# Mutating a minibinder against dUTP diphosphatase from Eubacteriales

Target sequence: MTIARFTHVSAEQYTAAMGETRDCLPVTEIPLPRRATKGSAGYDFIAPAETVIPAGGEALIPTGIRAEMEPGWVLMLFPRSSLGFRTGVRLSNTTGIIDGDYAFAANEGHIMVKLRNPSAQEVVIRRGERFCQGVFVPFGTAEEPETTEERTGGFGSTGA

Starting binder: DDGDFSREELVQLFRILMKVFEYPEEFAEMIIEESSDEQLYRVVKVMADSLSGEQYEEFLELLARA

Folding the sequences together gives this model.
Amino acid sequence: MTIARFTHVSAEQYTAAMGETRDCLPVTEIPLPRRATKGSAGYDFIAPAETVIPAGGEALIPTGIRAEMEPGWVLMLFPRSSLGFRTGVRLSNTTGIIDGDYAFAANEGHIMVKLRNPSAQEVVIRRGERFCQGVFVPFGTAEEPETTEERTGGFGSTGA
Amino acid sequence: DDGDFSREELVQLFRILMKVFEYPEEFAEMIIEESSDEQLYRVVKVMADSLSGEQYEEFLELLARA
Repeated sequence: MTIARFTHVSAEQYTAAMGETRDCLPVTEIPLPRRATKGSAGYDFIAPAETVIPAGGEALIPTGIRAEMEPGWVLMLFPRSSLGFRTGVRLSNTTGIIDGDYAFAANEGHIMVKLRNPSAQEVVIRRGERFCQGVFVPFGTAEEPETTEERTGGFGSTGA
Repeated sequence: DDGDFSREELVQLFRILMKVFEYPEEFAEMIIEESSDEQLYRVVKVMADSLSGEQYEEFLELLARA
């Protein structure tokens, strides 16, 4: 059963997100996330450019990727095992959760991975390196009171 | 795959992993409720593979208490 698909964001969105980053892969050349092996549940994301995560600091990696998924699913993101184990790098804010509404946000659902480096040593993620993996999980939603003027996208019946 | 773990074992592992990754307990329970054994195994495997050294030690400590 196919519940999701990955696509690239527009070149315009990708370029805006990458800003002044040099030596980026062109968005069309970024491999779409795929499972590393037949036995893997995780979809590997690659870094489109070299990213430096300062000691005790954070860095943001725009992936060039968006995910569309069926209602009732989320994509959870985790560091690739070798990166996390070797360096202690973690996703910032402890939630790497992408829901289905994100694909339709103003940024096209551009998946951006914020990494935190709690160590005393700078961490470098090379261009083309697999650094993050995603897994799709079922996620239930509660039945919500009916609200007109549907500007709610998420969990509440209203934006307030 | 999931033939190596009962659902009860998978749920226990998942709860511990969610705690180690600092996800809310309520979120973990919602995923458990909606997930088949196979789906739960997949996410448990990814999470276990994603542990840092410090997280792995915490995971083992929590597992030993369970």

All structures and binding changes described here were computed, not measured.

## E22S/K45R/L51F

The binder's Glu22, Lys45 and Leu51 grazed target Arg90, Gly39 and Phe85, respectively. The predicted result was poorer binding than the starting sequence, which remained the parent. Ser22 held no steady contact, while Arg45 and Phe51 formed hydrogen bonds to the backbones of target Gly39 and Phe85. These contacts did not explain the decline.

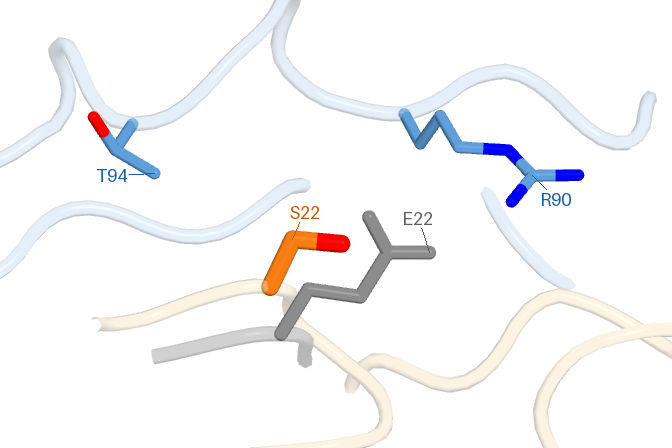
E22S near target Arg90 and Thr94, with the old side chain gray, the new one orange and target residues blue. In every panel, a dashed line is a polar contact in that particular model; the description keeps to bonds found in a majority of the models.

## M47Q

Met47, in the binder's third helix, packed against target Phe78. Computationally, this candidate bound far less well than the parent sequence. Gln47 still reached Phe78, so the likely cost was placing a polar amide where a hydrophobic side chain had covered the ring.

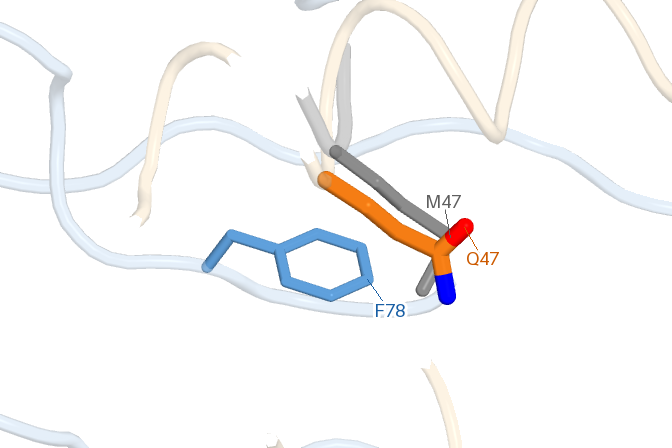
M47Q beside target Phe78.

## I31V/V46A/S50L

Binder Ile31 touched target Val137, and Val46 touched target Ala41, Phe78, Gln133 and Val135. Ser50 lay against Phe78 and hydrogen-bonded to target Gln133 and the Pro79 backbone. The mutations made the modelled binder much less sticky. Val31 kept its partner, but Ala46 reached only Val135, and Leu50 packed without either hydrogen bond. Lost packing at 46 or added bulk at 50 may have been responsible.

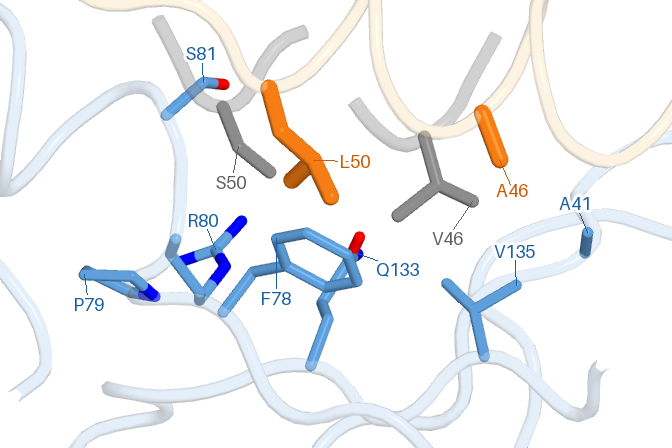
S50L and V46A among target Ala41, Phe78, Pro79, Gln133 and Val135.

## F21I/E22I/D49S

Phe21, in the binder's first helix, rested on target Phe78, while Glu22 and Asp49 brushed target Arg90 and Ser81. Together, the mutations appeared to disfavor predicted binding strongly. Ile21 still met Phe78, and Ile22 and Ser49 made only glancing contacts. Losing the pairing of two aromatic rings was one plausible cause.

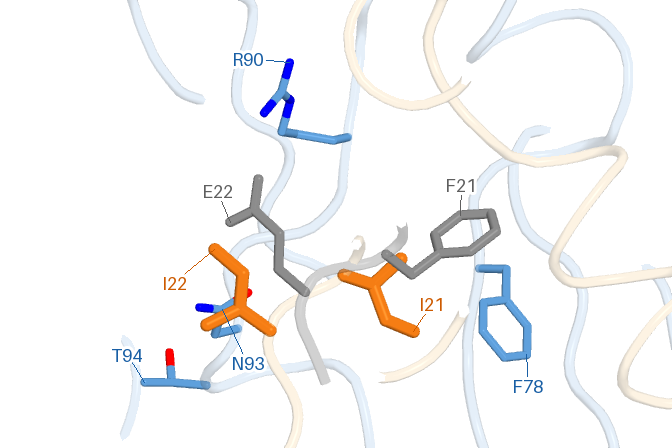
F21I and E22I near target Phe78, Arg90 and Asn93.

## Q39W

Gln39, in the binder's third helix, packed against target Pro138. The prediction was much poorer binding. The candidate could not be placed reliably on the target, perhaps because the bulky indole did not fit there.

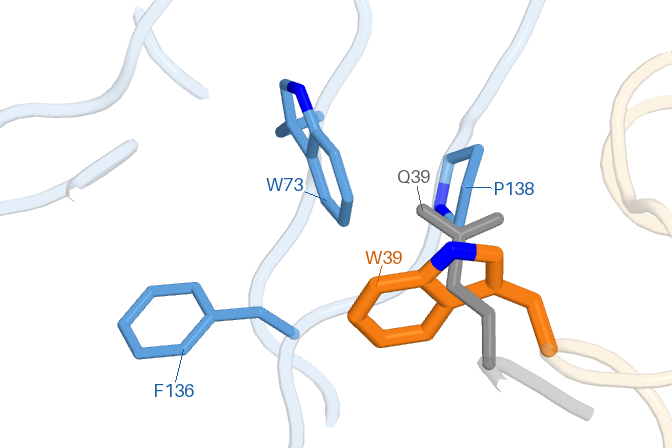
Q39W near target Trp73, Phe136 and Pro138.

## L51H

Leu51, in a binder loop, only skimmed target Phe85. In the model, this candidate compared unfavorably with the parent sequence. His51 grazed target Phe85 and Arg90, while neighboring binder Ser50 lost its packing on target Phe78 and its hydrogen bond to Gln133. Despite gains elsewhere, including a salt bridge from binder Glu22 to target Arg116, the mutation seemed to unsettle the local structure.

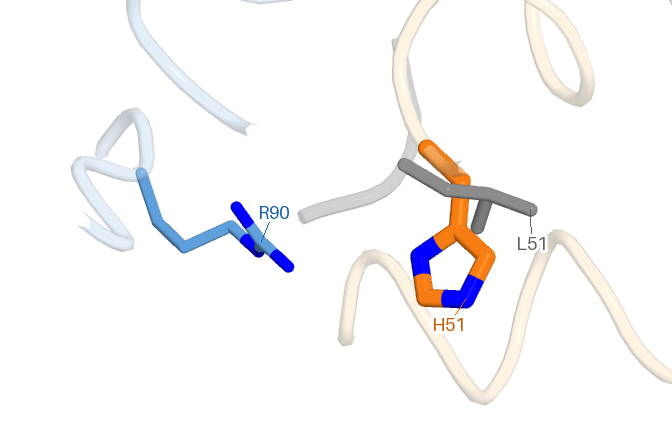
L51H near target Arg90.

## Y23Q/K45N/G53H

The binder's loop residue Tyr23 covered target Met76 and Ile97, while Lys45 and Gly53 grazed target Gly39 and Phe85. The mutations left the modelled binder about as sticky as before, and were not kept. Gln23 shifted to target Thr95 and Asn45 had no steady partner. His53 packed on Phe85 and binder Asp49 hydrogen-bonded to target Ser81, possibly offsetting the lost tyrosine contacts.

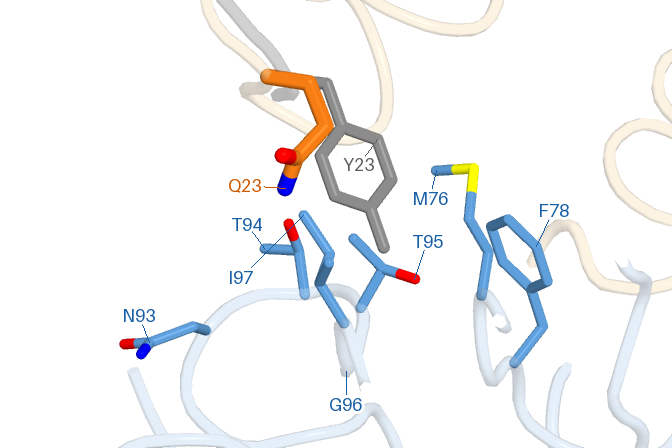
Y23Q near target Met76, Thr95 and Ile97.

## M30Q/E33A/R42N

In the binder's second helix, Met30 touched target Phe139 and Glu33 had no steady partner; in the third, Arg42 touched target Ala41. As a set, the mutations were predicted to favor binding, and this candidate became the parent sequence. Gln30 and Asn42 kept the same partners, and Ala33 made no steady contact, so the contacts left the gain unexplained.

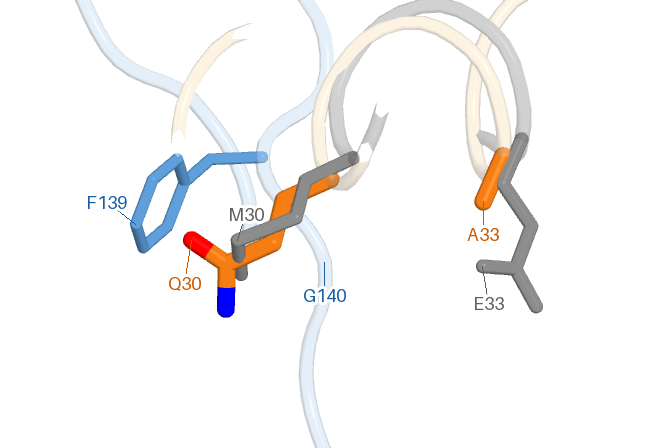
M30Q and E33A near target Phe139 and Gly140.

## I31K/L51A/E54Q

Binder Ile31 packed on target Val137, Leu51 brushed target Phe85, and Glu54 formed a salt bridge with target Arg90. The computed outcome was far poorer binding. No reliable pose emerged. Putting a charge against a hydrophobic patch and neutralizing the salt bridge were both plausible causes.

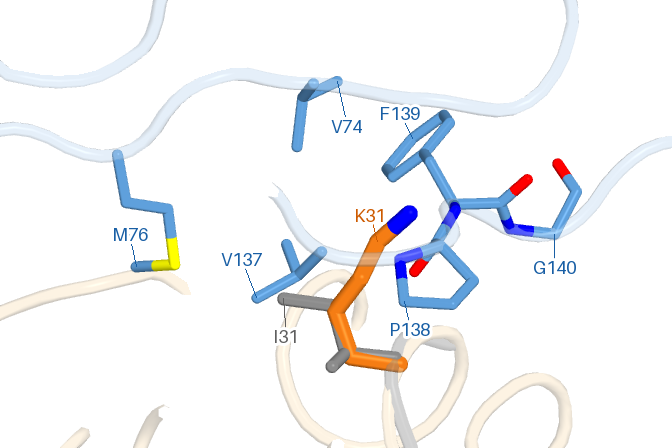
I31K, laid onto the parent's pose, near target Met76, Val137 and Phe139.

## N42G

Asn42, in the binder's third helix, packed against target Ala41. Computationally, this candidate bound better than the parent sequence and replaced it. Gly42 hardly reached Ala41, so that contact was evidently dispensable. Removing the side chain may have relieved crowding or avoided partly burying an amide.

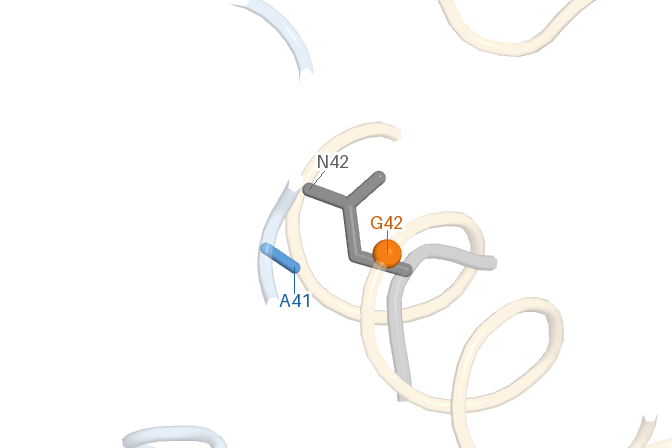
N42G beside target Ala41.

## E34A/S50G/G53P

Binder Glu34 lay against target Pro138, Phe139 and Gly140. Ser50 touched target Phe78 and hydrogen-bonded to Pro79 and Gln133, while Gly53 skimmed target Phe85. The mutations made the modelled binder stickier, and all three entered the parent sequence.

Ala34 retained Pro138 and Phe139, and Pro53 packed on Phe85. Gly50 merely grazed Pro79, but binder Asp49 gained backbone and side-chain hydrogen bonds with target Ser81. Less bulk at 50 may have let Asp49 approach, which would also fit the poor showing of the Leu50 candidate, although neither mutation was tested alone.

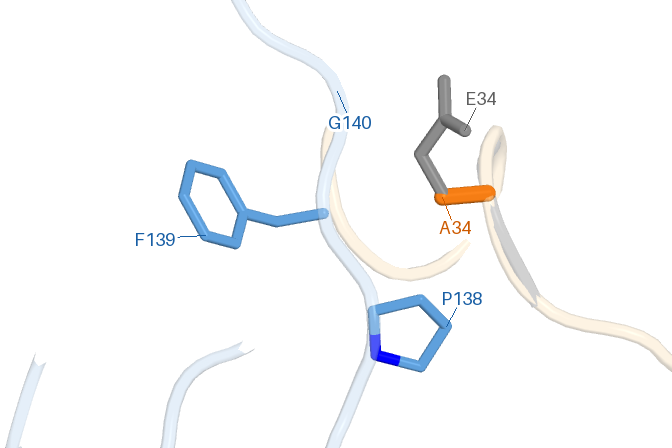
E34A beside target Pro138, Phe139 and Gly140.

## Y23L/S35A/S36T

In the binder's loops, Tyr23 contacted target Met76, Asn93 and Ile97, Ser35 brushed target Pro138, and Ser36 had no steady partner. The combination appeared neutral for predicted binding and was not carried forward. Leu23 packed on target Phe78 and Ile97, Ala35 packed on Pro138, and Thr36 stayed free. One set of nonpolar contacts seemed to stand in for another.

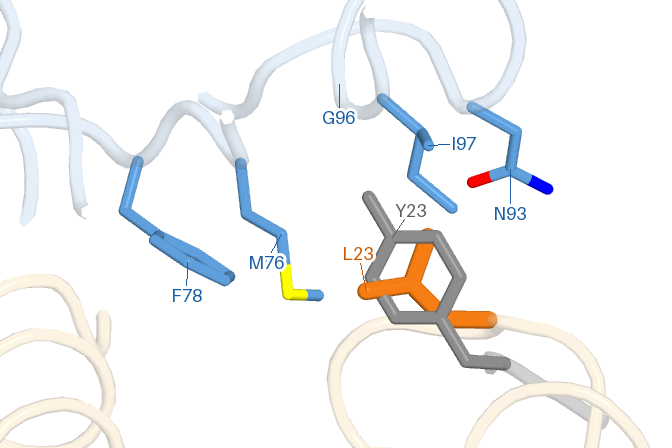
Y23L among target Met76, Phe78, Asn93 and Ile97.

## E22W/F27Y/I31L

The backbone of binder Glu22 hydrogen-bonded to target Asn93. Phe27 packed on target Met76 and Ile97, and Ile31 on target Val137. The prediction was markedly poorer binding. Trp22 kept the backbone bond and Leu31 added target Met76 and Phe139, but Tyr27 lost Met76, and binder Gln30 lost a hydrogen bond to the target's Gly140 backbone. The added hydroxyl or the altered branching may have distorted the second helix's fit.

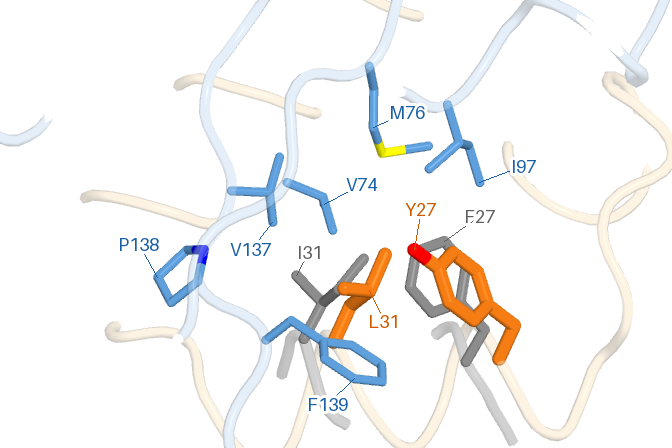
I31L and F27Y near target Met76, Ile97, Val137 and Phe139.

## F21A/S35N/V43L

Binder Phe21 rested on target Phe78, Ser35 grazed target Pro138, and Val43 packed on target Val135 and Val137. In the model, this candidate bound far worse than the parent sequence. Its placement was too uncertain to assign contacts. Ala21 may have left a cavity, or Leu43 may have crowded the two valines.

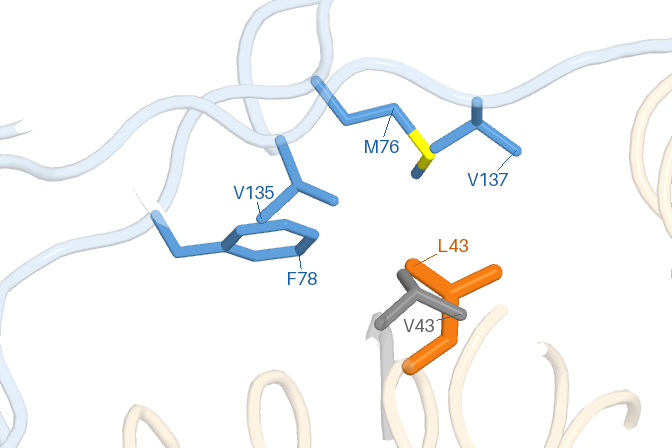
V43L near target Met76, Phe78, Val135 and Val137.

## F21Y/V46R/P53L

Binder Phe21 and Val46 shared target Phe78, with Val46 also touching Ala41, Gln133 and Val135. Pro53 rested on target Phe85. The mutations were predicted to make the binder much less sticky. No dependable pose was found. A long, charged arginine in the valine's largely nonpolar site was a likely contributor.

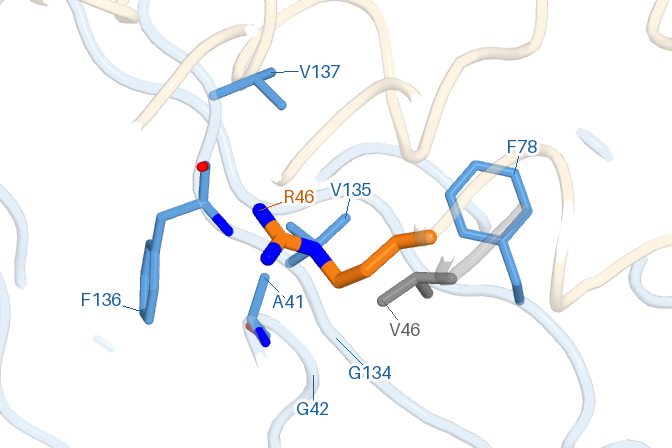
V46R, laid onto the parent's pose, near target Ala41, Phe78 and Val135.

## F21Y/Q30M/V46H

Binder Phe21 and Val46 again began against target Phe78, and Gln30 made two hydrogen bonds to the target's Gly140 backbone. Together, the mutations strongly disfavored computed binding. Tyr21 kept Phe78, Met30 traded its side-chain bond for packing, and His46 hydrogen-bonded to target Gly42 and Gln133. However, binder Met18 lost target Met76, Val43 lost target Val135, and Asp49 lost a bond to target Ser81. The larger side chains may have pried the surrounding surfaces apart.

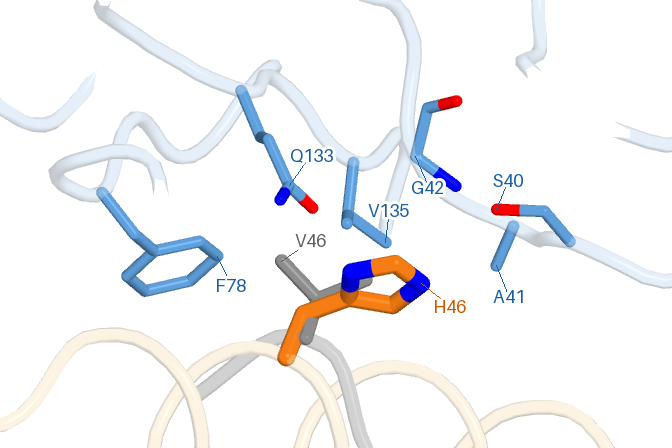
V46H among target Ala41, Gly42, Phe78, Gln133 and Val135.

## Q30K/Q39M/L51K

Binder Gln30 hydrogen-bonded to target Gly140, Gln39 packed on target Pro138, and Leu51 skimmed target Gly84 and Phe85. The predicted result was much weaker binding. Lys30 merely packed on target Phe139, Met39 added target Trp73, and Lys51 had no steady partner. The binder shifted, separating its Val46 from target Phe78 and costing Asp49 two bonds to target Ser81. New contacts elsewhere apparently did not compensate.

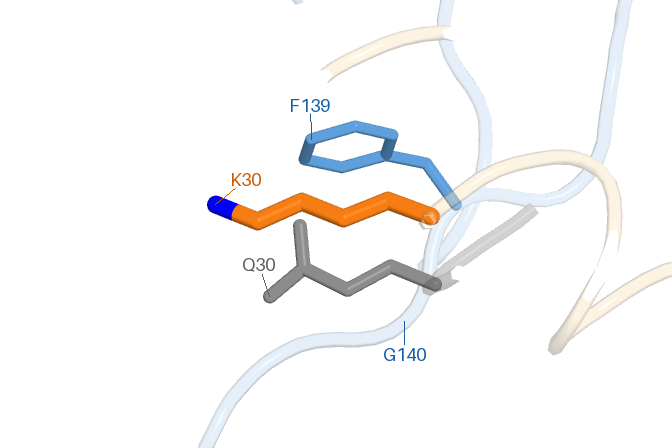
Q30K near target Phe139 and Gly140.

## The final design

The best design came from the E34A/S50G/G53P candidate and carried M30Q/E33A/E34A/R42G/S50G/G53P relative to the start. It was predicted to bind far better than the starting binder, with a confidently modelled interface.

Final sequence: DDGDFSREELVQLFRILMKVFEYPEEFAEQIIAASSDEQLYGVVKVMADGLSPEQYEEFLELLARA

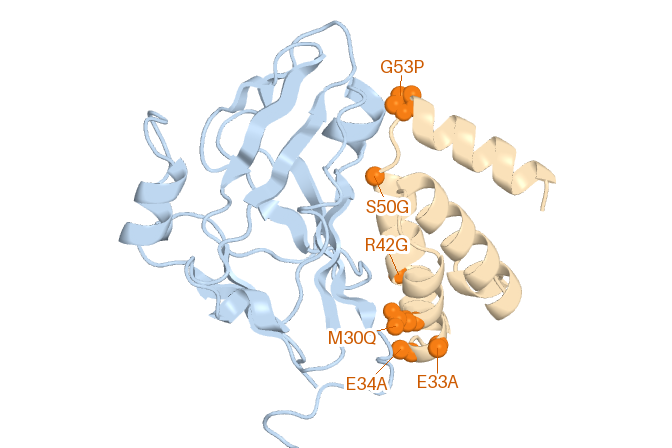
The final complex, with the target pale blue, the binder pale orange and side chains differing from the start shown as orange spheres.

## What the predictions favored

The predictions favored close hydrophobic packing over target Met76, Phe78, Ile97, Val135 and Val137. The binder supplied methionines at 18 and 47, phenylalanines at 21 and 27, isoleucine at 31 and compact valines at 43 and 46. Every candidate that altered 21, 27, 31, 43, 46 or 47 fared far worse, although only M47Q was isolated.

Around this core, the favored design paired binder Gln30 with the target's Gly140 backbone, Asp49 with target Ser81 and Gln133, Glu54 with target Arg90, and Pro53 with target Phe85. Glycine suited binder position 42, and small residues at 34 and 50 belonged to an improving combination. Position 23 tolerated glutamine or leucine alongside other mutations.

The predictions argued against polar or charged side chains in the core, tryptophan at binder position 39, and replacing Leu51, which accompanied a decline every time despite its light target contact. Extra hydrogen bonds gave no assurance of better predicted binding when the surrounding fit suffered.